# Mutating a nanobody against a Flavobacterium DUF4890 protein

The binder covers a helical surface of its target, a DUF4890 domain-containing protein from Flavobacterium sp., where acidic and lysine side chains surround a patch of alanine, tyrosine and isoleucine. The binder is a 121-residue nanobody (VHH). All structures and binding effects described here come from computer prediction, not laboratory measurement.

Target sequence: MKNSTLFIMVFLATVSTGFAQKATSDQQALALTEKMQTQIKFNDDTKAKVYAINLDFIVKTQQLRDSDAGKAQKFKSLKSYDDKRATELKKVLTPSEYKLFETFREENREEMKQRYKDRKNE

Starting nanobody: QVQLVESGGGLVQAGGSLRLSCTASGYISSILALAWYRQAPGKERELVAAIAIKGVTFYADSVKGRFTISRDNTKNTVSLQMDSLKPEDTAVYYCNAFVSGGGGGSISDFWGQGTQVTVSS

Predicted structure:
Amino acid sequence: MKNSTLFIMVFLATVSTGFAQKATSDQQALALTEKMQTQIKFNDDTKAKVYAINLDFIVKTQQLRDSDAGKAQKFKSLKSYDDKRATELKKVLTPSEYKLFETFREENREEMKQRYKDRKNE
Amino acid sequence: QVQLVESGGGLVQAGGSLRLSCTASGYISSILALAWYRQAPGKERELVAAIAIKGVTFYADSVKGRFTISRDNTKNTVSLQMDSLKPEDTAVYYCNAFVSGGGGGSISDFWGQGTQVTVSS
Repeated sequence: MKNSTLFIMVFLATVSTGFAQKATSDQQALALTEKMQTQIKFNDDTKAKVYAINLDFIVKTQQLRDSDAGKAQKFKSLKSYDDKRATELKKVLTPSEYKLFETFREENREEMKQRYKDRKNE
Repeated sequence: QVQLVESGGGLVQAGGSLRLSCTASGYISSILALAWYRQAPGKERELVAAIAIKGVTFYADSVKGRFTISRDNTKNTVSLQMDSLKPEDTAVYYCNAFVSGGGGGSISDFWGQGTQVTVSS
């Protein structure tokens, strides 16, 4: 997905900015997982695994953001973490649930692009 | 990798209690969640309870209010306190570790050998 990297950076900035001022990594992961459950409708067994995958991703991206790595290395590592997250979700979601996940990622990417454009016009 | 050793199963009368214990060893810093699953004869394995590394818990609806999962960080032990047991709780109970692969490796499940819980009416 050629725009996955932009989506990841915008998604992380939104999650970190809107949530992270007051929320812990486990609170952020739970909120993300509950949002995904609303969109995808996976059962509670799947919810526990999706939560664990999301928490791992959030902790690693926060550690990366706070690291001394250069911007190019941070970009590459973030892409790797997002690709790993998607790969692991594919193992725990059914094929139909995974298709919905991919749709949700794309819709969120389009929403973040629109919010960015709206802020630039204000 | 991660090794899991279960204990605490047995035979108990309906309305009774049991406590299952599972000790994790190996690459335990990579554990994302510990869980108990169960499988009754002729049924699929199902989640009973899970606890993530930061303490968030998940329960199957059928056990909410009766079972409590907890983690003892000093002993790397996850426990399942099972109260108000019913014959429908009869199953083999399995400890599970959901583990992050080091260095970008795959997330994997590790399983214990299972312990039988039998609840007589």

Residues are numbered sequentially along each chain, not by an antibody scheme. At the start, the binder's CDR2 lies around target Y51, its CDR3 runs from target K49 to K84 and E88, and its framework meets target D45. Each design mutates the parent sequence, meaning the best one so far.

## A52F

Q: Should A52F go into the affinity-maturation round?

A: Yes; it is predicted to boost binding greatly. In CDR2, the binder's alanine touches only target Y51, while phenylalanine also reaches target A52, probably covering the nonpolar patch more fully. The pose shifts: binder K64 forms a salt bridge with target D44, and the CDR3 backbone gains hydrogen bonds to target D56 and K60, though binder L32 and F98 lose some packing. A52F joins the parent sequence.

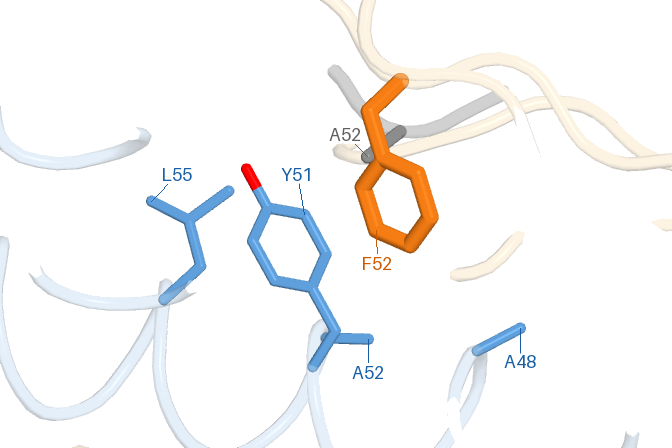
A52F near target A48, Y51, A52 and L55, with the old side chain gray, the new one orange and target residues blue. Only one of the repeated predictions is pictured each time, with dashes for its possible hydrogen bonds; only those that persist from model to model count as bonds in the text.

## G103L

Q: Does the G103L variant gain or lose predicted affinity compared with the parent sequence, and why?

A: It loses affinity in the model. The CDR3 glycine only grazes the target, whereas leucine rests against target K60. However, binder S100, G101 and G105 lose hydrogen bonds to target K60 or D56, and new backbone bonds to K60 and K84 apparently do not compensate. Glycine stays.

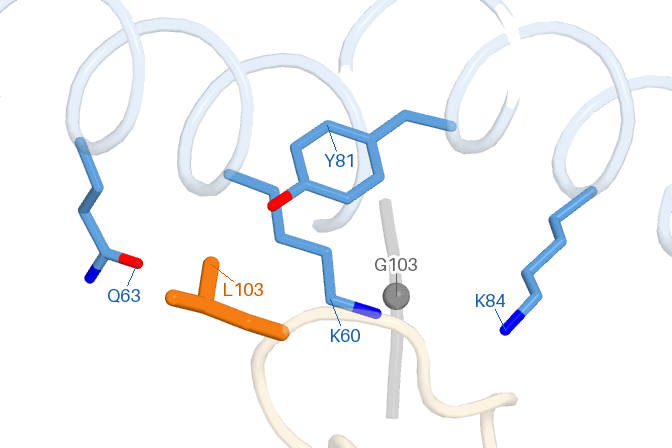
G103L beside target K60, Q63, Y81 and K84.

## V56F

Q: If V56F were the only difference from the parent sequence, would predicted binding remain the same?

A: No, it is expected to fall sharply. The binder's CDR2 valine sits against target Y51, but with phenylalanine the model finds no reliable placement for the nanobody. A rigid ring may fit poorly here, though there are no contacts to confirm this. The mutation is dropped.

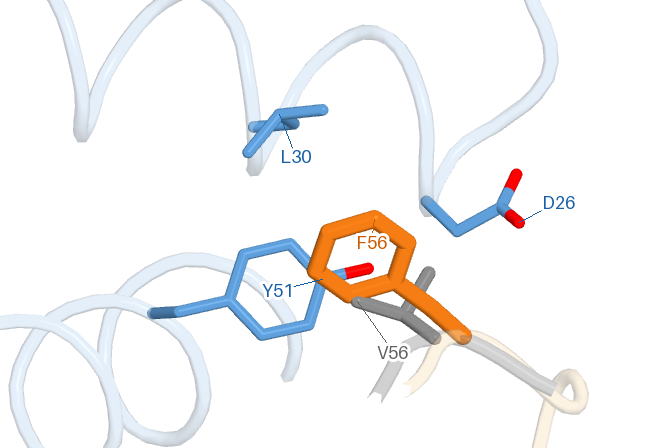
V56F near target D26, L30 and Y51.

## G105R

Q: I only have budget for variants predicted to improve binding. Does G105R qualify?

A: It doesn't; computed binding drops steeply. This CDR3 glycine hydrogen-bonds to target D56 through its backbone, and the arginine variant has no dependable pose. A long, positive side chain may be hard to accommodate near target K84 and R85. The parent sequence is unchanged.

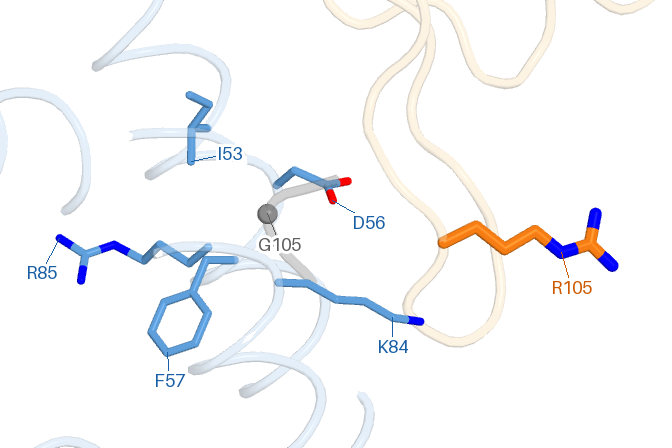
G105R, laid onto the earlier design's pose, near target I53, D56, F57, K84 and R85.

## G105F

Q: Which direction does predicted binding move with G105F?

A: Downward. The ring nestles against target F57, K60, Y81 and K84, but the backbone hydrogen bonds from binder positions 105 and 106 to target D56 disappear. Bulk here seems to cost the loop more than the added packing returns, so glycine is kept.

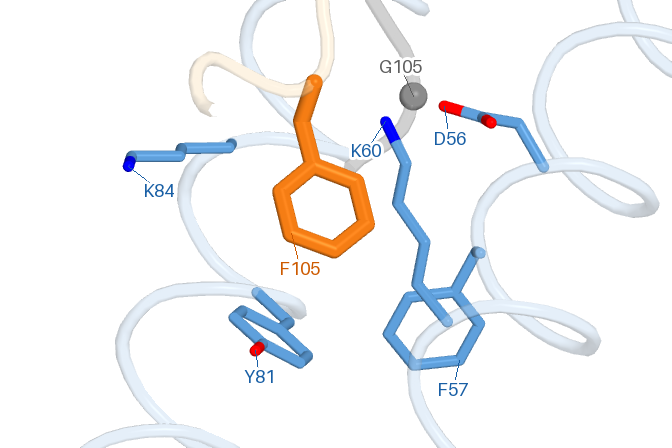
G105F among target D56, F57, K60, Y81 and K84, with the old binder laid onto the new pose.

## G101V

Q: True or false: with G101V, the binder is no longer predicted to bind as well as the parent sequence.

A: True; modelled binding is much weaker. The CDR3 glycine's backbone bonds to target K60, whereas valine makes no lasting contact. Binder G105 and S106 also let go of target D56, although F98 regains target K49. Branched valine may forbid a backbone shape that glycine allows, and it is not retained.

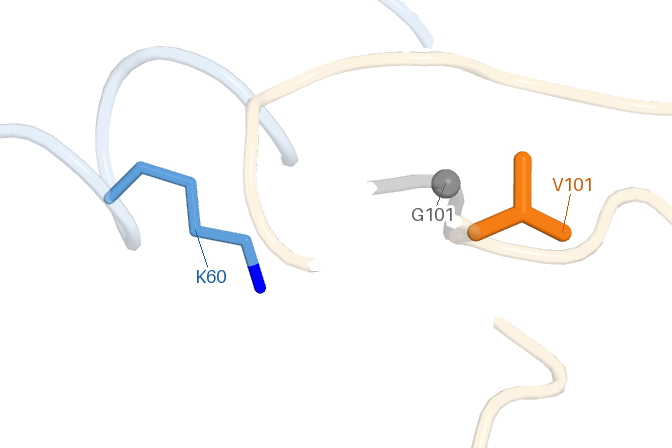
G101V near target K60.

## I107K

Q: Should I107K go into the affinity-maturation round?

A: It is optional; predicted binding is about the same. The CDR3 isoleucine lies against target A52, I53 and D56, while lysine holds no consistent contact and the binder adopts a different pose. The contacts do not explain why this costs so little. Isoleucine remains.

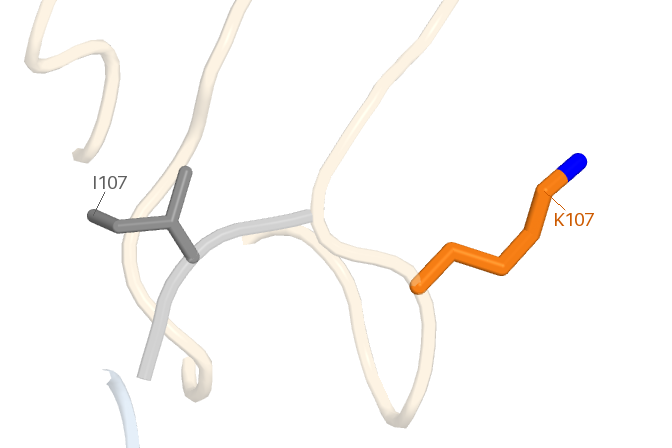
I107K, with the old binder laid onto the new pose and no target residue close enough to draw.

## G104S

Q: Explain whether G104S gains or loses predicted affinity relative to the parent sequence.

A: It is computed to lose affinity. The CDR3 glycine brushes several target residues, and serine settles against target Y81. The loop gains hydrogen bonds to target K60 and E88, but loses backbone bonds to target D56 and the link from binder S100 to K60. A small polar group probably buries too little surface to repay that rearrangement. It is set aside.

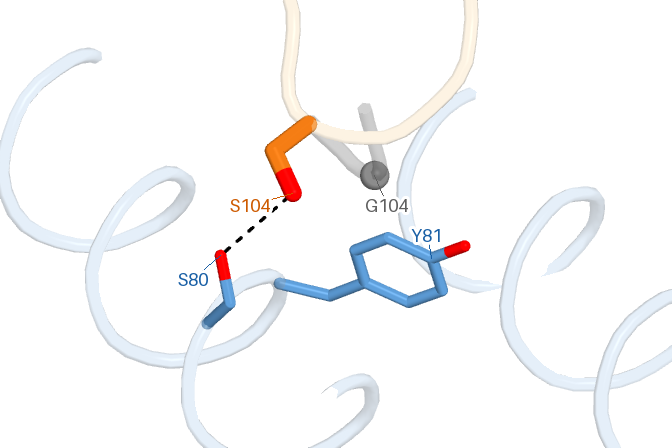
G104S beside target S80 and Y81, with the old binder laid onto the new pose.

## V56R

Q: If V56R were the only change to the parent sequence, would modelled binding stay the same?

A: No, it is predicted to increase. Where the binder's valine meets only target Y51, arginine stretches along target D26, L30 and Y51 and forms a salt bridge with D26. A flexible stalk with a positive tip seems well matched to nonpolar surface beside an acid. The pose shifts, bringing binder F52 onto target A48 and K54 onto target L55, while the bridge from binder K64 to target D44 is lost. The parent sequence becomes A52F/V56R.

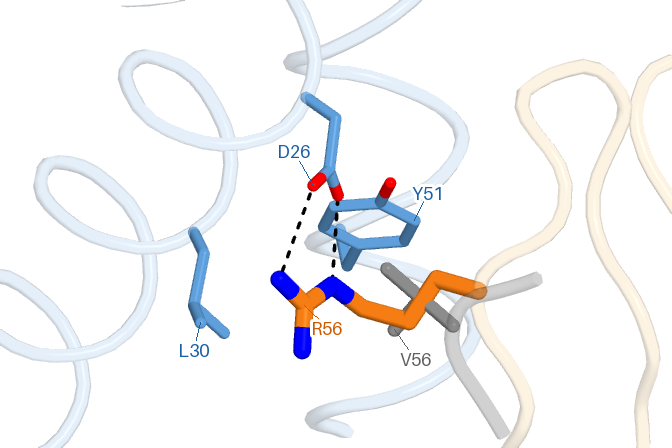
V56R with target D26, L30 and Y51.

## R56N

Q: My budget covers only variants expected to bind better. Does R56N qualify?

A: It doesn't; predicted binding falls a long way. Asparagine hydrogen-bonds to target Y51 but gives up arginine's packing and its salt bridge with target D26, presumably because it is short and neutral. In the framework, binder L47 leaves target D45 and Y37 bonds to it instead. Arginine stays.

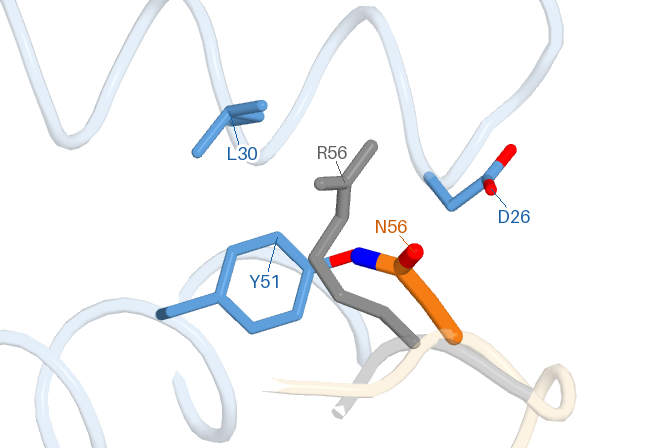
R56N near target D26, L30 and Y51.

## G105S

Q: Which way does computed binding move with G105S?

A: Nowhere; it stays roughly flat. In the current parent sequence, the binder's G105 backbone bonds to target K84. Serine merely skims that lysine, and binder S100 loses a hydrogen bond to target D56. The position seems to tolerate a small side chain better than the large ones tried earlier, but without a gain, glycine is kept.

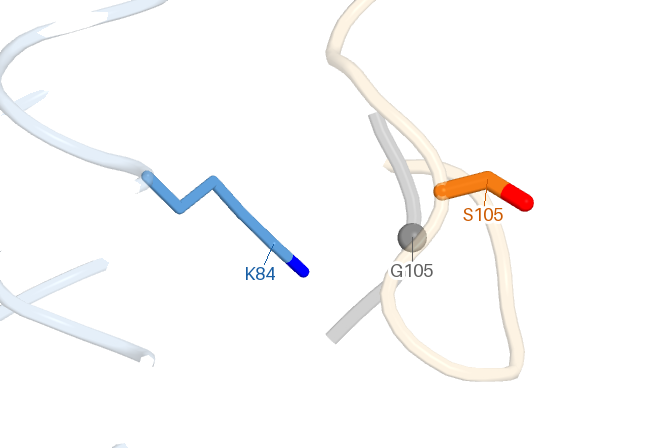
G105S beside target K84.

## D109Y

Q: True or false: D109Y leaves the binder with weaker predicted binding than the parent sequence.

A: True, and the predicted loss is large. The CDR3 aspartate forms a salt bridge with target K49. Tyrosine lacks the charge and finds no stable partner, and the nanobody takes up a different pose. This suggests that the charge pair helps position the binder, so D109 remains.

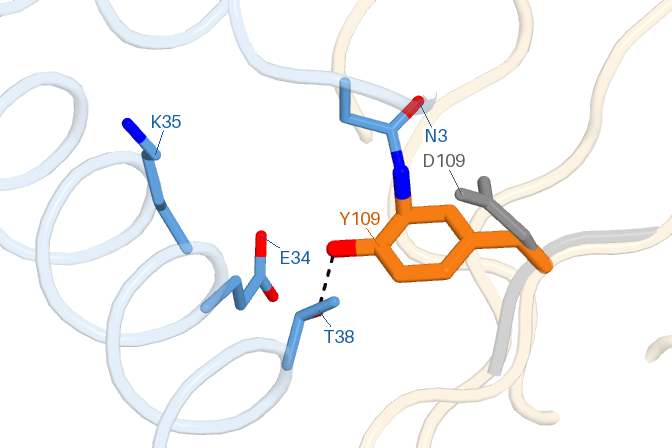
D109Y near target N3, E34, K35 and T38, with the old binder laid onto the new pose.

## G104L

Q: Does G104L belong in the affinity-maturation round?

A: Yes; it is expected to strengthen binding. The binder's glycine only skirts target K60 and K84, while leucine fits against target S80, Y81 and K84. Binder G103 also gains a backbone hydrogen bond to K60. Leucine can probably cover the tyrosine ring and the lysine's hydrocarbon stalk in a way serine could not, although serine was tried in an earlier parent sequence. G104L is carried forward.

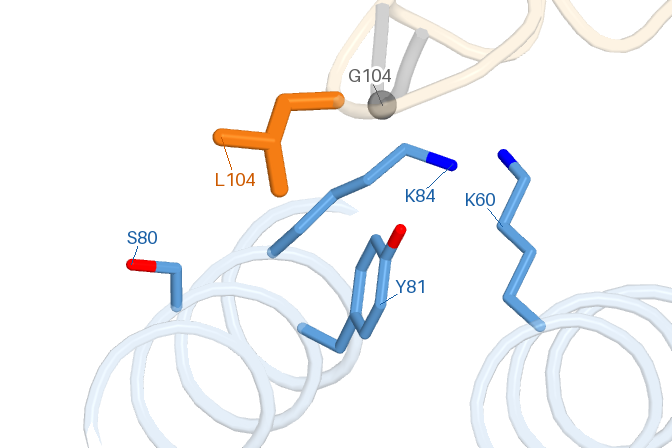
G104L among target K60, S80, Y81 and K84.

## R56M

Q: Explain whether R56M gains or loses modelled affinity against the parent sequence.

A: It loses predicted affinity. Methionine still lies against target D26 and Y51, but lacks arginine's contact with target L30 and its salt bridge. Binder I53 and K54 pick up some packing, while L47 loses some. A long, flexible chain appears to do only part of the job without the charge. Arginine is retained.

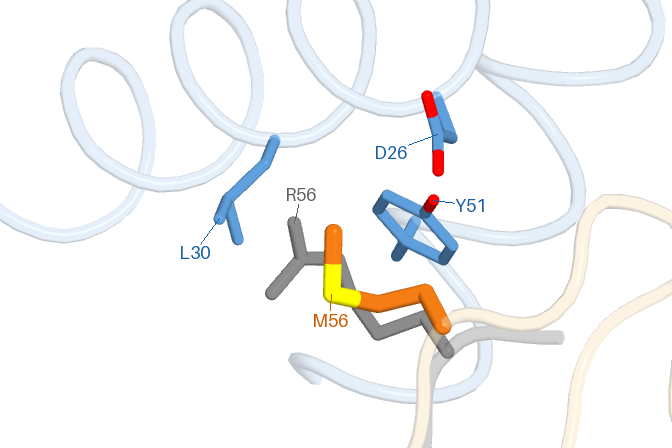
R56M with target D26, L30 and Y51.

## L32Y

Q: If L32Y alone separated a design from the parent sequence, would predicted binding be unchanged?

A: No, it is computed to decrease greatly. The CDR1 leucine rests against target D56, and with tyrosine the model cannot place the binder with any certainty. The ring may be too large for this spot, though that remains a guess. The mutation is discarded.

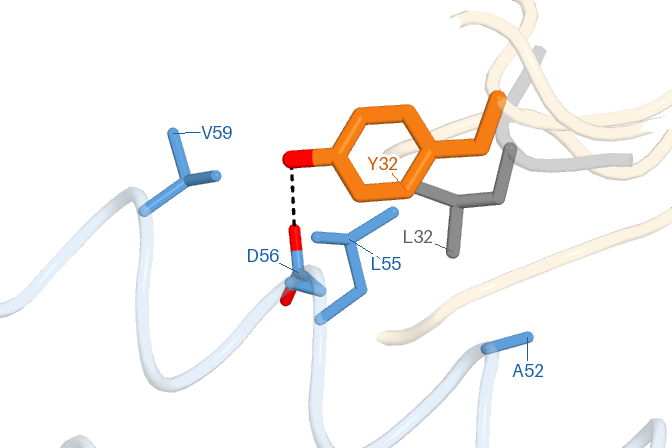
L32Y near target A52, L55, D56 and V59.

## L32I

Q: I can only pay for variants with better predicted binding. Does L32I make the cut?

A: It doesn't; modelled binding goes down. Isoleucine keeps leucine's contact with target D56 and adds one with target A52, so the contacts do not account for the decline. Its different branching may suit the binder's loop less well. Leucine stays.

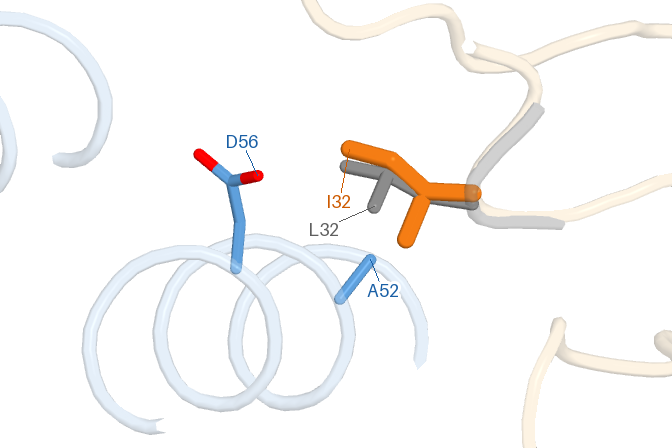
L32I beside target A52 and D56.

## F98W

Q: In which direction does F98W move predicted binding?

A: Downward. The CDR3 phenylalanine covers target K49, A52 and I53, and tryptophan trades I53 for A48. Binder F52 loses target A48 and L47 loses target D45, despite new contacts from binder K54 and G101. The larger ring probably displaces its neighbours, so phenylalanine is kept.

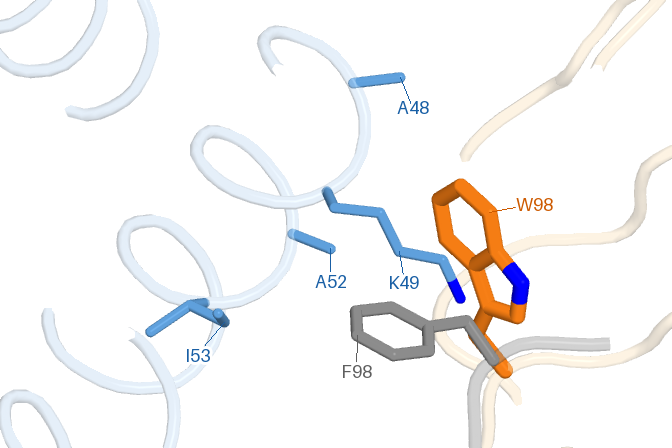
F98W against target A48, K49, A52 and I53.

## The resulting design

The best design is A52F/V56R/G104L. It is predicted to bind far better than the starting nanobody, and its interface is modelled with confidence.

Final nanobody: QVQLVESGGGLVQAGGSLRLSCTASGYISSILALAWYRQAPGKERELVAAIFIKGRTFYADSVKGRFTISRDNTKNTVSLQMDSLKPEDTAVYYCNAFVSGGGLGSISDFWGQGTQVTVSS

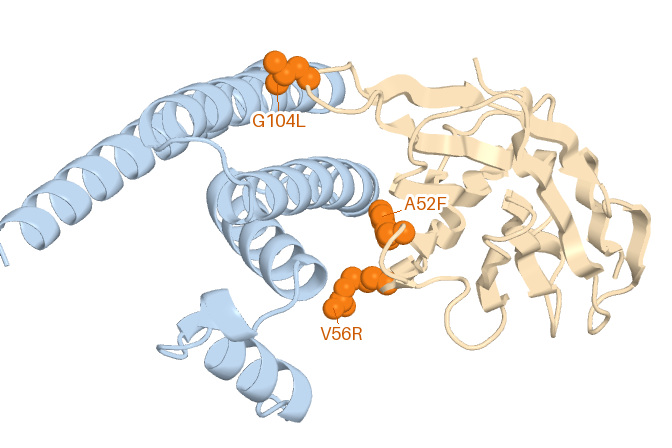
The whole final complex, with the target pale blue, the binder pale orange and the side chains that differ from the start as orange spheres.

## What this target wants from a binder

The predictions favor aromatic cover over the target's central patch of A48, Y51, A52 and I53, supplied by binder F52, F58 and F98. Around it, they favor matched charges: a long, positive R56 reaching target D26 and an acidic D109 facing target K49. They also favor leucine at binder position 104, against target S80, Y81 and K84, and at 32, against target D56.

The CDR3 loop does well with glycine at 101 and 103 and a small residue at 105, leaving its backbone free to bond with target K60 and K84. The predictions argue against bulk at those positions, serine at 104, tyrosine or isoleucine at 32, tryptophan at 98, and neutral replacements for R56 or D109. A side chain that touches more of the target can still lower predicted affinity, especially when its neighbours lose their hold.